# Mutating a nanobody against a Bradyrhizobium DUF1059 domain-containing protein

The target is a DUF1059 domain-containing protein from Bradyrhizobium.

Target sequence: MPSFDVRFIKTVCDDTGHEHRACQAAFKVDAVSLSSAAQLAEADFCRQKGVRDWTIFADSMELRTPPALPSAWGG

Starting nanobody, numbered sequentially like the target: QVQLQESGGGLVQPGGSLRLSCAASGDTSGISKVGWYRQSPGKQRELVATINRHGGKVHVYSVKGRFTISRENAKNAWYLQMNSLKPEDTGVYYCHADFDDGSESWGQGTQVTVSS

Here is the predicted structure of the unmutated complex.
Amino acid sequence: MPSFDVRFIKTVCDDTGHEHRACQAAFKVDAVSLSSAAQLAEADFCRQKGVRDWTIFADSMELRTPPALPSAWGG
Amino acid sequence: QVQLQESGGGLVQPGGSLRLSCAASGDTSGISKVGWYRQSPGKQRELVATINRHGGKVHVYSVKGRFTISRENAKNAWYLQMNSLKPEDTGVYYCHADFDDGSESWGQGTQVTVSS
């Protein structure tokens, strides 16, 4: 089953008014699709944070498939 | 019951921009999220981005920083702004809505072609 990297991100303003992106949580999720991975990661994040709505602690979610395994020939 | 209609696709050169629109007709009060999926030649339909009723956004990494999903609160419309387009972005883009009752709706798709 494919594995996906999922990050929950919140954009925050610091005391000087500059925005930066803060990673709230990161998960590795086994799923059949990006859609399914997003659903599973949402449930995991909600359980971790004790909420029913992930947008209480984050404003975006990013999904990535890991790269293919590196070849043995170097490099 | 809810009908989704995409527009804004077309032919564009690499590095160009397009804005896809998805308009919903009918009763949209039960929509939990709307998203965009794409089907590239020779591949399965895949998630690109979603926005839920609370404004939470999901993007796949391959479009991070280039594509932005948004909602027009007054119009029952959702948009995908696509910047810095690459040939790999070529495909048919579908609007998709999930509903609170577990049902879903799909648009008919709009072709996006990125080619010199």
């Amino acid at each position: 089953m494919p594995s996906f990297d999922v990050r929950f991100i919140k954009t925050v303003c610091d005391d000087t008014g500059h925005e930066h992106r803060a990673c709230q949580a990161a998960f590795k999720v086994d799923a059949v699709s990006l859609s399914s991975a997003a659903q599973l990661a949402e449930a995991d994040f909600c359980r971790q944070k004790g909420v029913r709505d992930w947008t209480i602690f984050a404003d975006s979610m990013e999904l990535r498939t890991p790269p293919a395994l590196p070849s043995a020939w170097g490099g | 019951q809810v009908q989704l209609q995409e527009s804004g696709g077309g032919l564009v050169q690499p590095g160009g921009s397009l804005r896809l629109s998805c308009a919903a007709s009918g009763d949209t009060s039960g929509i939990s999220k709307v998203g965009w999926y794409r089907q590239s030649p020779g591949k399965q339909r895949e998630l690109v981005a979603t926005i839920n009723r609370h404004g939470g956004k999901v993007h796949v990494y391959s479009v991070k920083g280039r594509f932005t999903i948004s909602r027009e609160n007054a119009k029952n419309a959702w948009y995908l702004q696509m910047n810095s387009l690459k040939p790999e972005d070529t495909g048919v883009y579908y609007c998709h809505a999930d509903f609170d009752d577990g049902s879903e709706s799909w648009g008919q798709g709009t072709q996006v072609t990125v080619s010199s």

All structures and outcomes here are computed predictions, and none has been measured in the laboratory.

## Round 1: G55N+V58M

With G55N+V58M in the binder's CDR2, the modelled interface deteriorates, and the starting design remains the parent sequence. G55 originally grazes target D59, while V58 rests against the hydrophobic target residues M61 and L63. The variant cannot be placed reliably, so its contacts offer no explanation.

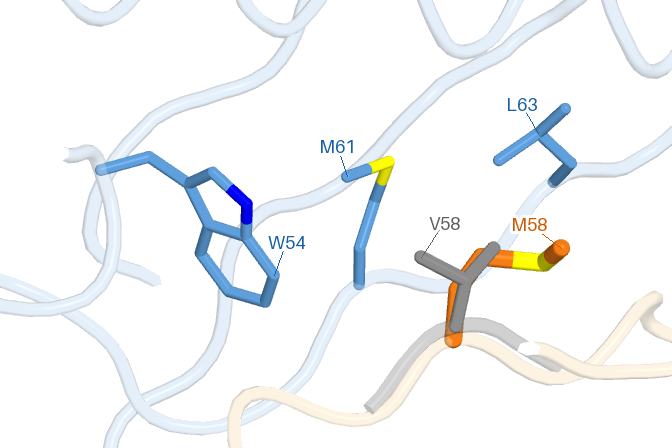
V58M beside target W54, M61 and L63, with the old side chain gray, the new one orange and target residues blue. Each close-up shows one of several predicted models, with close polar atoms joined by dashes; a bond that most other predictions lack is treated as absent in the text.

## Round 2: H54N+H59I

H54N+H59I, also in CDR2, improves the modelled interface and becomes the parent sequence. Where H54 only leans on target D53 and T55, N54 hydrogen-bonds to D53 and still touches T55. I59 keeps the backbone hydrogen bonds to target M61 and L63. An amide suits an aspartate partner, and isoleucine favors an extended backbone, so either could contribute.

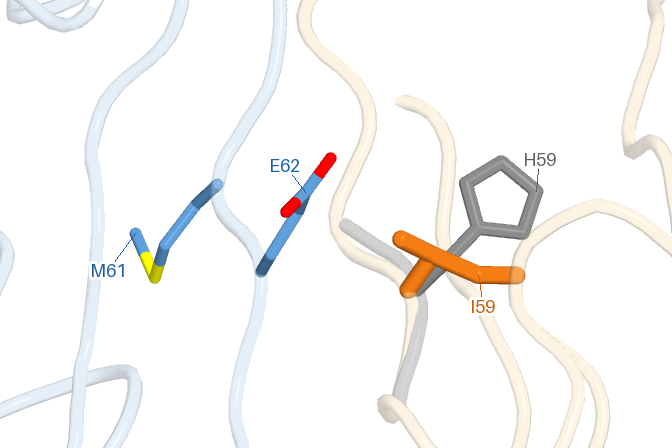
H59I with target M61 and E62.

## Round 3: V58I+I59H

The modelled interface deteriorates sharply under V58I+I59H, and the parent sequence stands. Binder position 58 touches target M61 as before. The restored H59 retains both backbone bonds and adds contact with target E62. No interaction is visibly lost, leaving the decline unexplained.

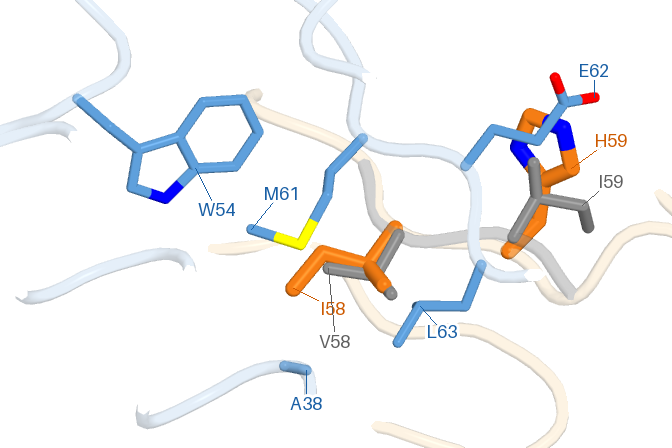
V58I and I59H among target W54, M61, E62 and L63.

## Round 4: G56P+I59F

G56P+I59F causes a large deterioration and is discarded. In the parent sequence, G56 of CDR2 skims target W54, T55 and D59, and I59 bonds to the target's strand. The variant has no dependable binding geometry. Proline may restrict the loop, or phenylalanine may be too bulky.

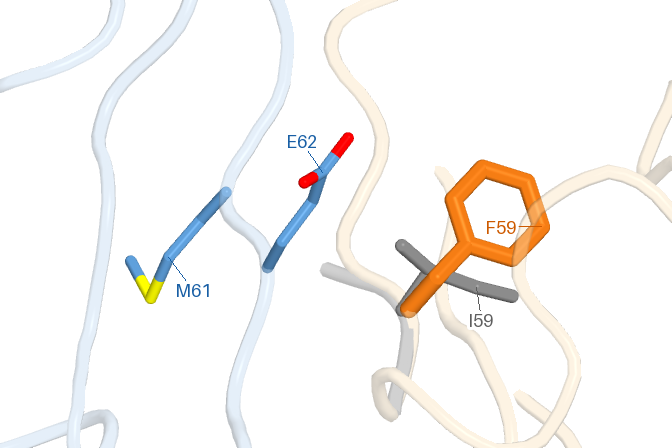
I59F near target M61 and E62.

## Round 5: N52T+V58I

With N52T+V58I, the modelled interface improves, and both mutations are carried forward. N52 of CDR2 only brushes target W54 and T55, whereas T52 sits against W54. I58 reaches the same tryptophan while keeping valine's contact with target M61, although binder N54 loses touch with T55.

Two branched side chains against the aromatic ring plausibly bury more nonpolar surface. V58I also appeared in round 3, so its effect may depend on T52, or I59H may have caused that decline.

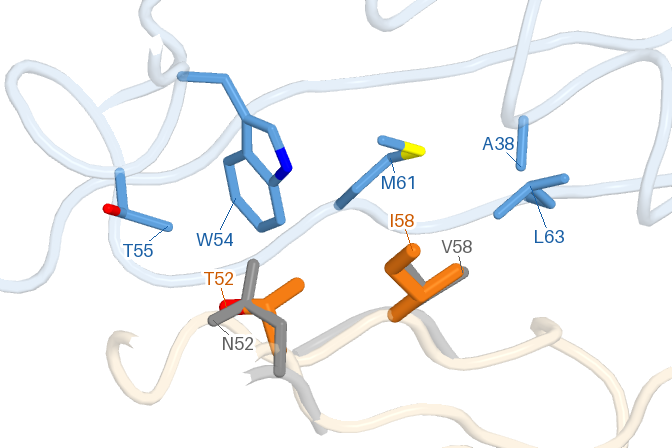
N52T and V58I around target W54, T55, M61 and L63.

## Round 6: G56N+I59V

After G56N+I59V, the modelled interface deteriorates greatly, so neither mutation is kept. The model cannot settle on a placement, and the fate of position 59's backbone bonds is unknown. Valine is a conservative replacement, which casts suspicion on the loss of glycine beside target W54, T55 and D59.

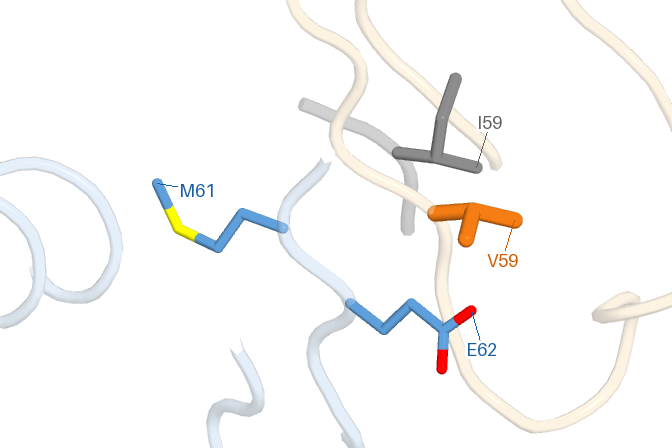
I59V alongside target M61 and E62.

## Round 7: G56S+I58S

G56S+I58S is rejected after a steep deterioration, again without a credible arrangement of the complex. Serine adds a side chain where binder G56 passes the target, and is a small, polar substitute for I58 against target W54 and M61. Either could be damaging.

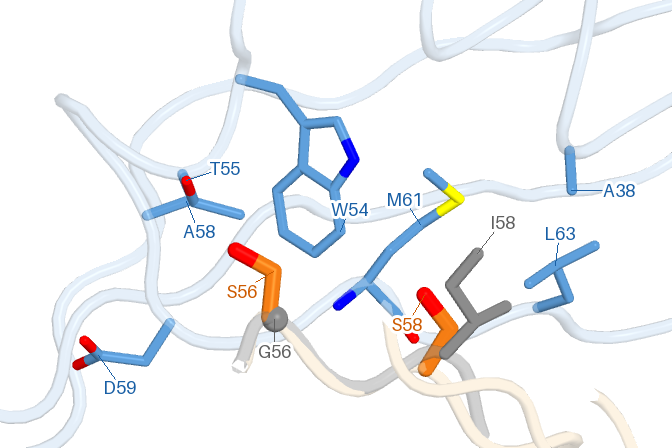
G56S and I58S laid onto the parent's pose, near target W54, T55, D59 and M61.

## Round 8: K33H+K57L

K33H+K57L improves the modelled interface, giving a new parent sequence. In CDR1, K33 hardly reaches E42 on a target helix, but H33 lies against it and forms a hydrogen bond. In CDR2, L57 preserves lysine's backbone bonds to target D59 and M61 and adds contact with S60. Binder N54 also settles against target D53.

Both lysines give way to less flexible side chains, which may fit these sites better despite the acidic neighbors. Their separate contributions are unknown.

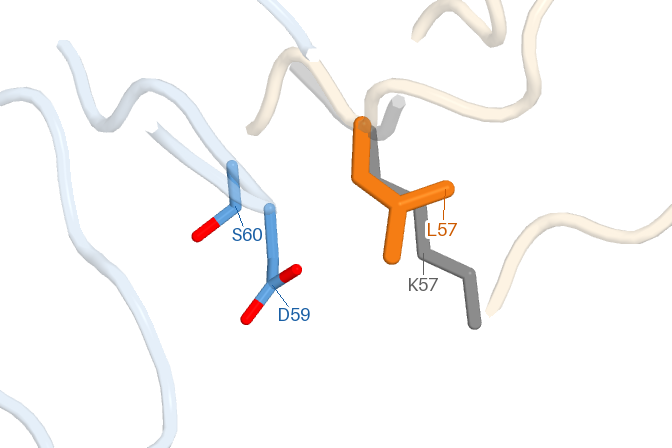
K57L next to target D59 and S60.

## Round 9: G55D+G56V

A large deterioration follows G55D+G56V, and the parent sequence is retained. Both binder glycines lie lightly against target D59, and the variant cannot be positioned with confidence. Aspartate could repel D59, and the loop may need backbone angles that only glycine adopts easily.

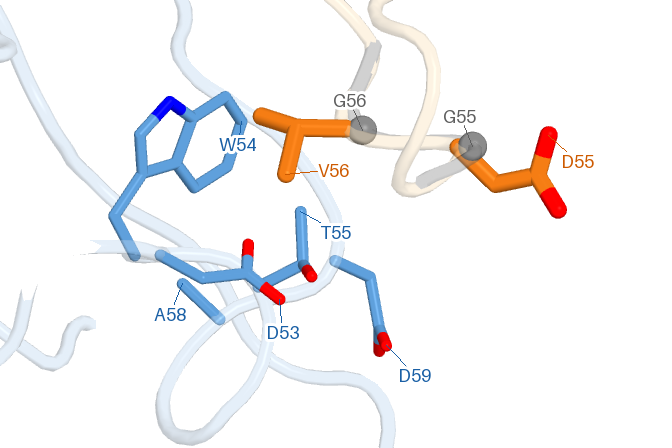
G55D and G56V laid onto the parent's pose, near target D53, W54, T55 and D59.

## Round 10: N54G+I59V

The modelled interface deteriorates with N54G+I59V, which is dropped. G54 forfeits the hydrogen bond to target D53 and only grazes D53 and T55, a likely cost. V59 keeps its backbone bonds and touches target E62. Since this variant can be placed, valine alone is unlikely to explain round 6.

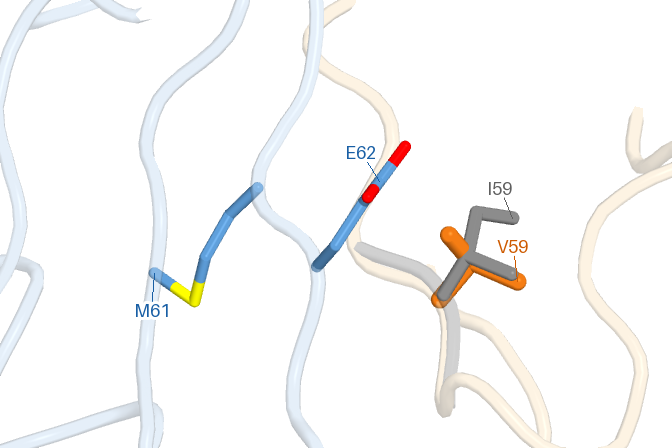
I59V facing target M61 and E62.

## Round 11: N54M+L57Y

N54M+L57Y makes the modelled interface deteriorate markedly and is not adopted. M54 still meets target D53 and T55 but lacks asparagine's hydrogen bond. Y57 reproduces leucine's contacts with the target strand, and binder I59 now touches target E62. The missing bond is the clearest suspect, though tyrosine's bulk may matter.

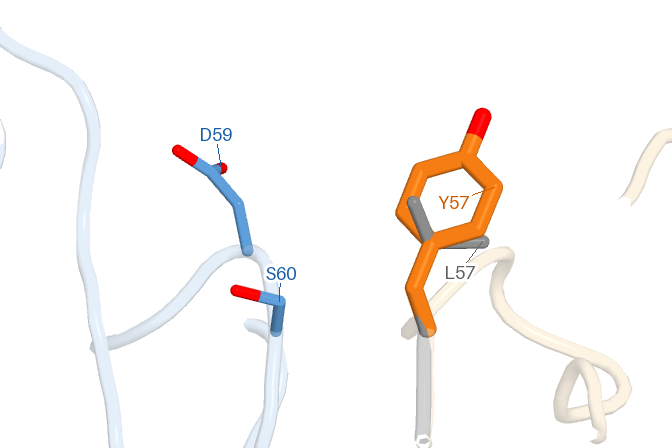
L57Y beside target D59 and S60.

## Round 12: L57I+I58V

Under L57I+I58V, the modelled interface deteriorates severely, leaving the parent sequence in place. I57 keeps leucine's contacts, but the shorter V58 holds only target M61 and loses W54. Binder H33 no longer rests against target E42, while I59 gains contact with E62. Looser packing on the helices may be responsible.

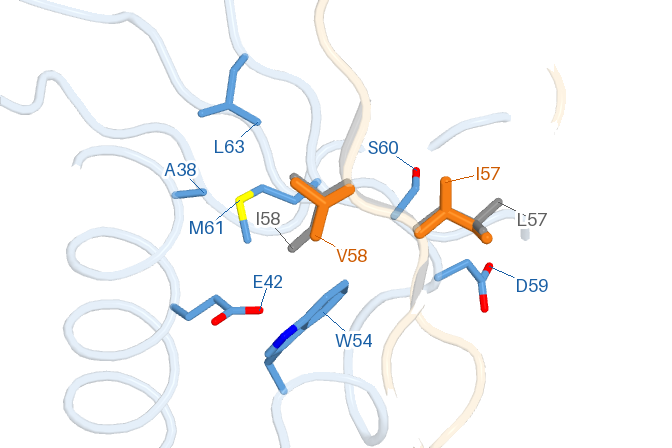
L57I and I58V with target E42, W54, S60 and M61.

## Round 13: T52V+L57N

T52V+L57N brings a deterioration and is set aside. V52 touches target W54 as threonine does, but has no hydroxyl. N57 retains the backbone bonds yet loses target S60, and binder I59 again meets target E62. The lost S60 contact may contribute, although position 57 variants that keep it also decline.

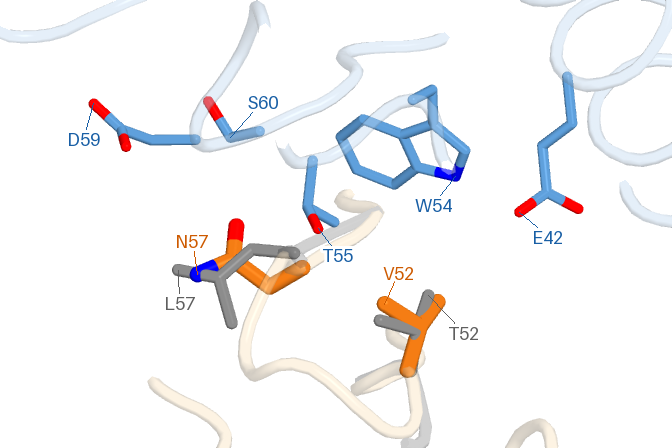
T52V and L57N near target W54, T55, D59 and S60.

## Round 14: G56L+D98L

With G56L+D98L, the modelled interface deteriorates heavily, and both mutations are abandoned. D98 in CDR3 originally makes only marginal contact with target Q39. The variant has no trustworthy placement, like every earlier replacement of binder G56, so crowding or strain at that position is the likelier cause.

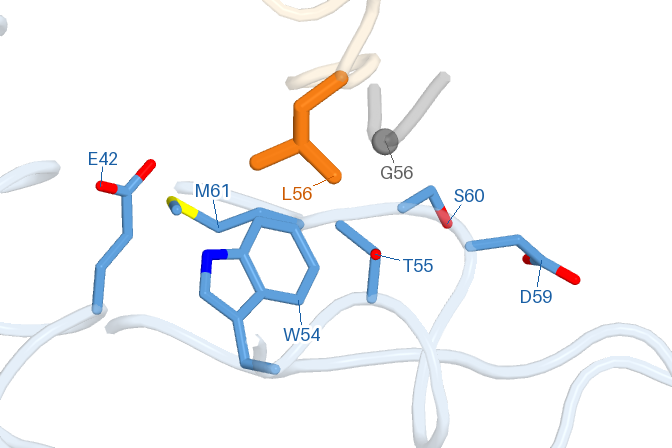
G56L amid target W54, T55, D59 and S60.

## Round 15: H33Y+L57I

H33Y+L57I produces a pronounced deterioration, and the parent sequence is unchanged. Y33 still touches and hydrogen-bonds to target E42, and I57 matches leucine's contacts. Elsewhere, framework L47 loses target S35 and binder I59 gains target E62. These small shifts do not readily explain so large a decline.

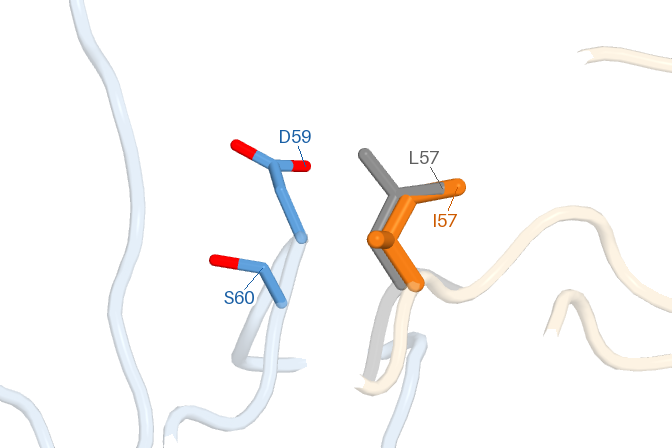
L57I against target D59 and S60.

## Round 16: L57S+I58A

The modelled interface deteriorates drastically with L57S+I58A, which is discarded. No reliable complex emerges. Shrinking both side chains presumably strips away the surface that L57 presents to target S60, and I58 to target W54 and M61.

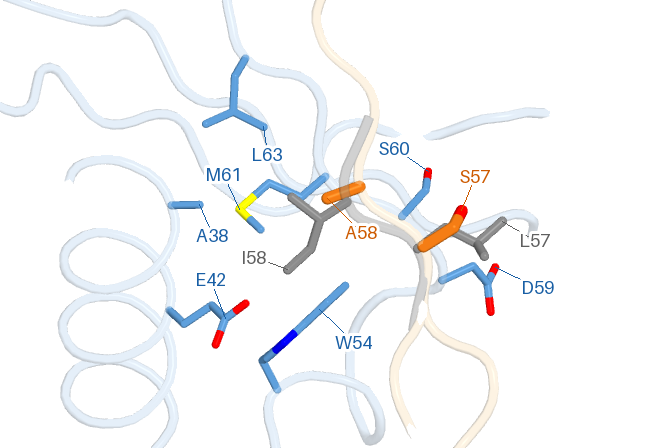
L57S and I58A near target W54, D59, S60 and M61.

## Round 17: N54I+I59V

N54I+I59V is not retained, as the modelled interface deteriorates substantially. I54 stays against target D53 and T55 without the hydrogen bond. V59 keeps its backbone bonds and touches target E62, while binder H33 loosens against target E42. As with glycine and methionine, position 54 seems to miss a polar partner for D53.

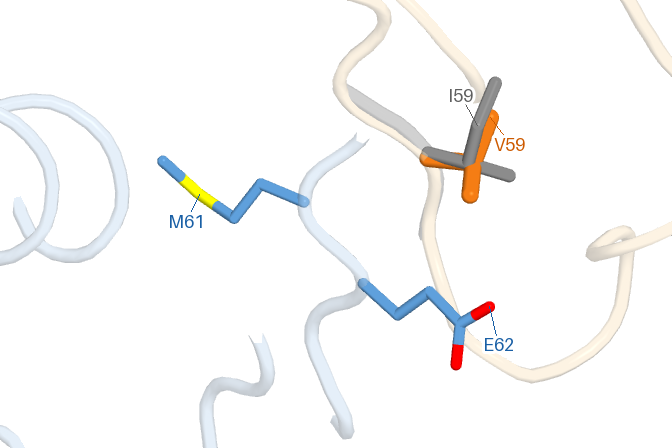
I59V close to target M61 and E62.

## Round 18: L57S+I58R

For L57S+I58R, the deterioration is large, and the parent sequence stays. The binder's position is too uncertain to assign contacts. Serine probably offers target S60 less surface than leucine, and arginine would bring a charge to the hydrophobic site at target W54 and M61.

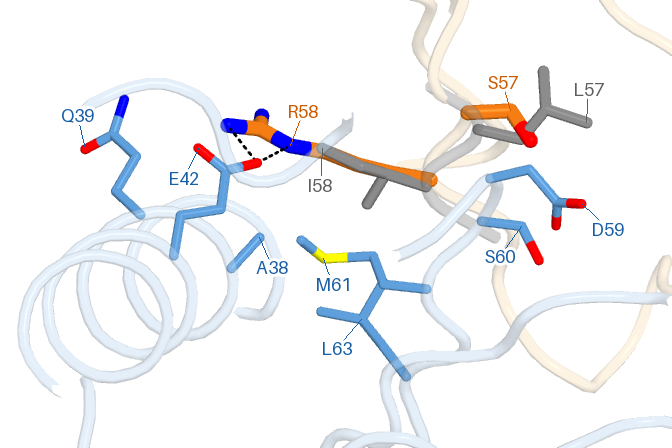
L57S and I58R among target E42, D59, S60 and M61.

## What the predictions favor

The best design comes from round 8 and carries K33H+N52T+H54N+K57L+V58I+H59I. Its modelled interface is greatly improved over the start, although the prediction is only moderately confident.

Final sequence: QVQLQESGGGLVQPGGSLRLSCAASGDTSGISHVGWYRQSPGKQRELVATITRNGGLIIVYSVKGRFTISRENAKNAWYLQMNSLKPEDTGVYYCHADFDDGSESWGQGTQVTVSS

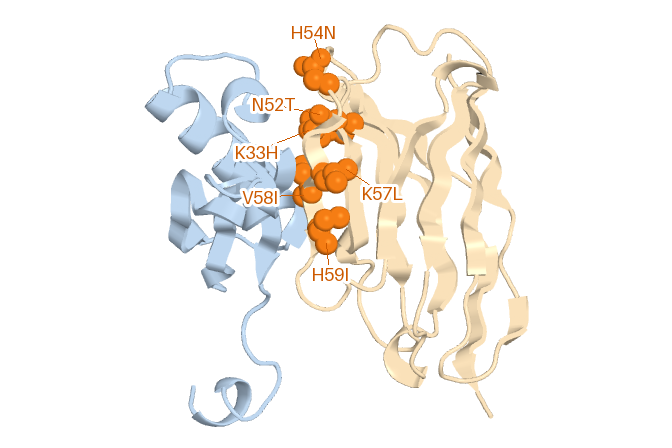
The final complex, with the target pale blue, the binder pale orange and side chains that differ from the start as orange spheres.

Mutations were always paired, so preferences at individual positions are inferences. The predictions favor a binder that pairs with the target's strand, with L57, I59 and framework Y61 making backbone hydrogen bonds to target D59, M61 and L63. Leucine fares best at 57 and isoleucine at 59. Beside the strand, target W54 and M61 suit a branched hydrophobic residue, I58, with T52 also covering W54. The acidic target residues D53 and E42 suit compact hydrogen-bond donors, N54 and H33.

The unmutated framework completes the interface. Binder Y37, L47 and V60 cover target L34 and S35, Y61 hydrogen-bonds to target R64, and K64 forms a salt bridge with target E62, though near the like charge of target R21.

The predictions argue against replacing binder G56 and, on less evidence, G55. They also disfavor nonpolar residues at 54 and small or charged ones at 58. Extra contact is not necessarily useful, since every variant in which position 59 gains contact with target E62 fares worse than its parent sequence.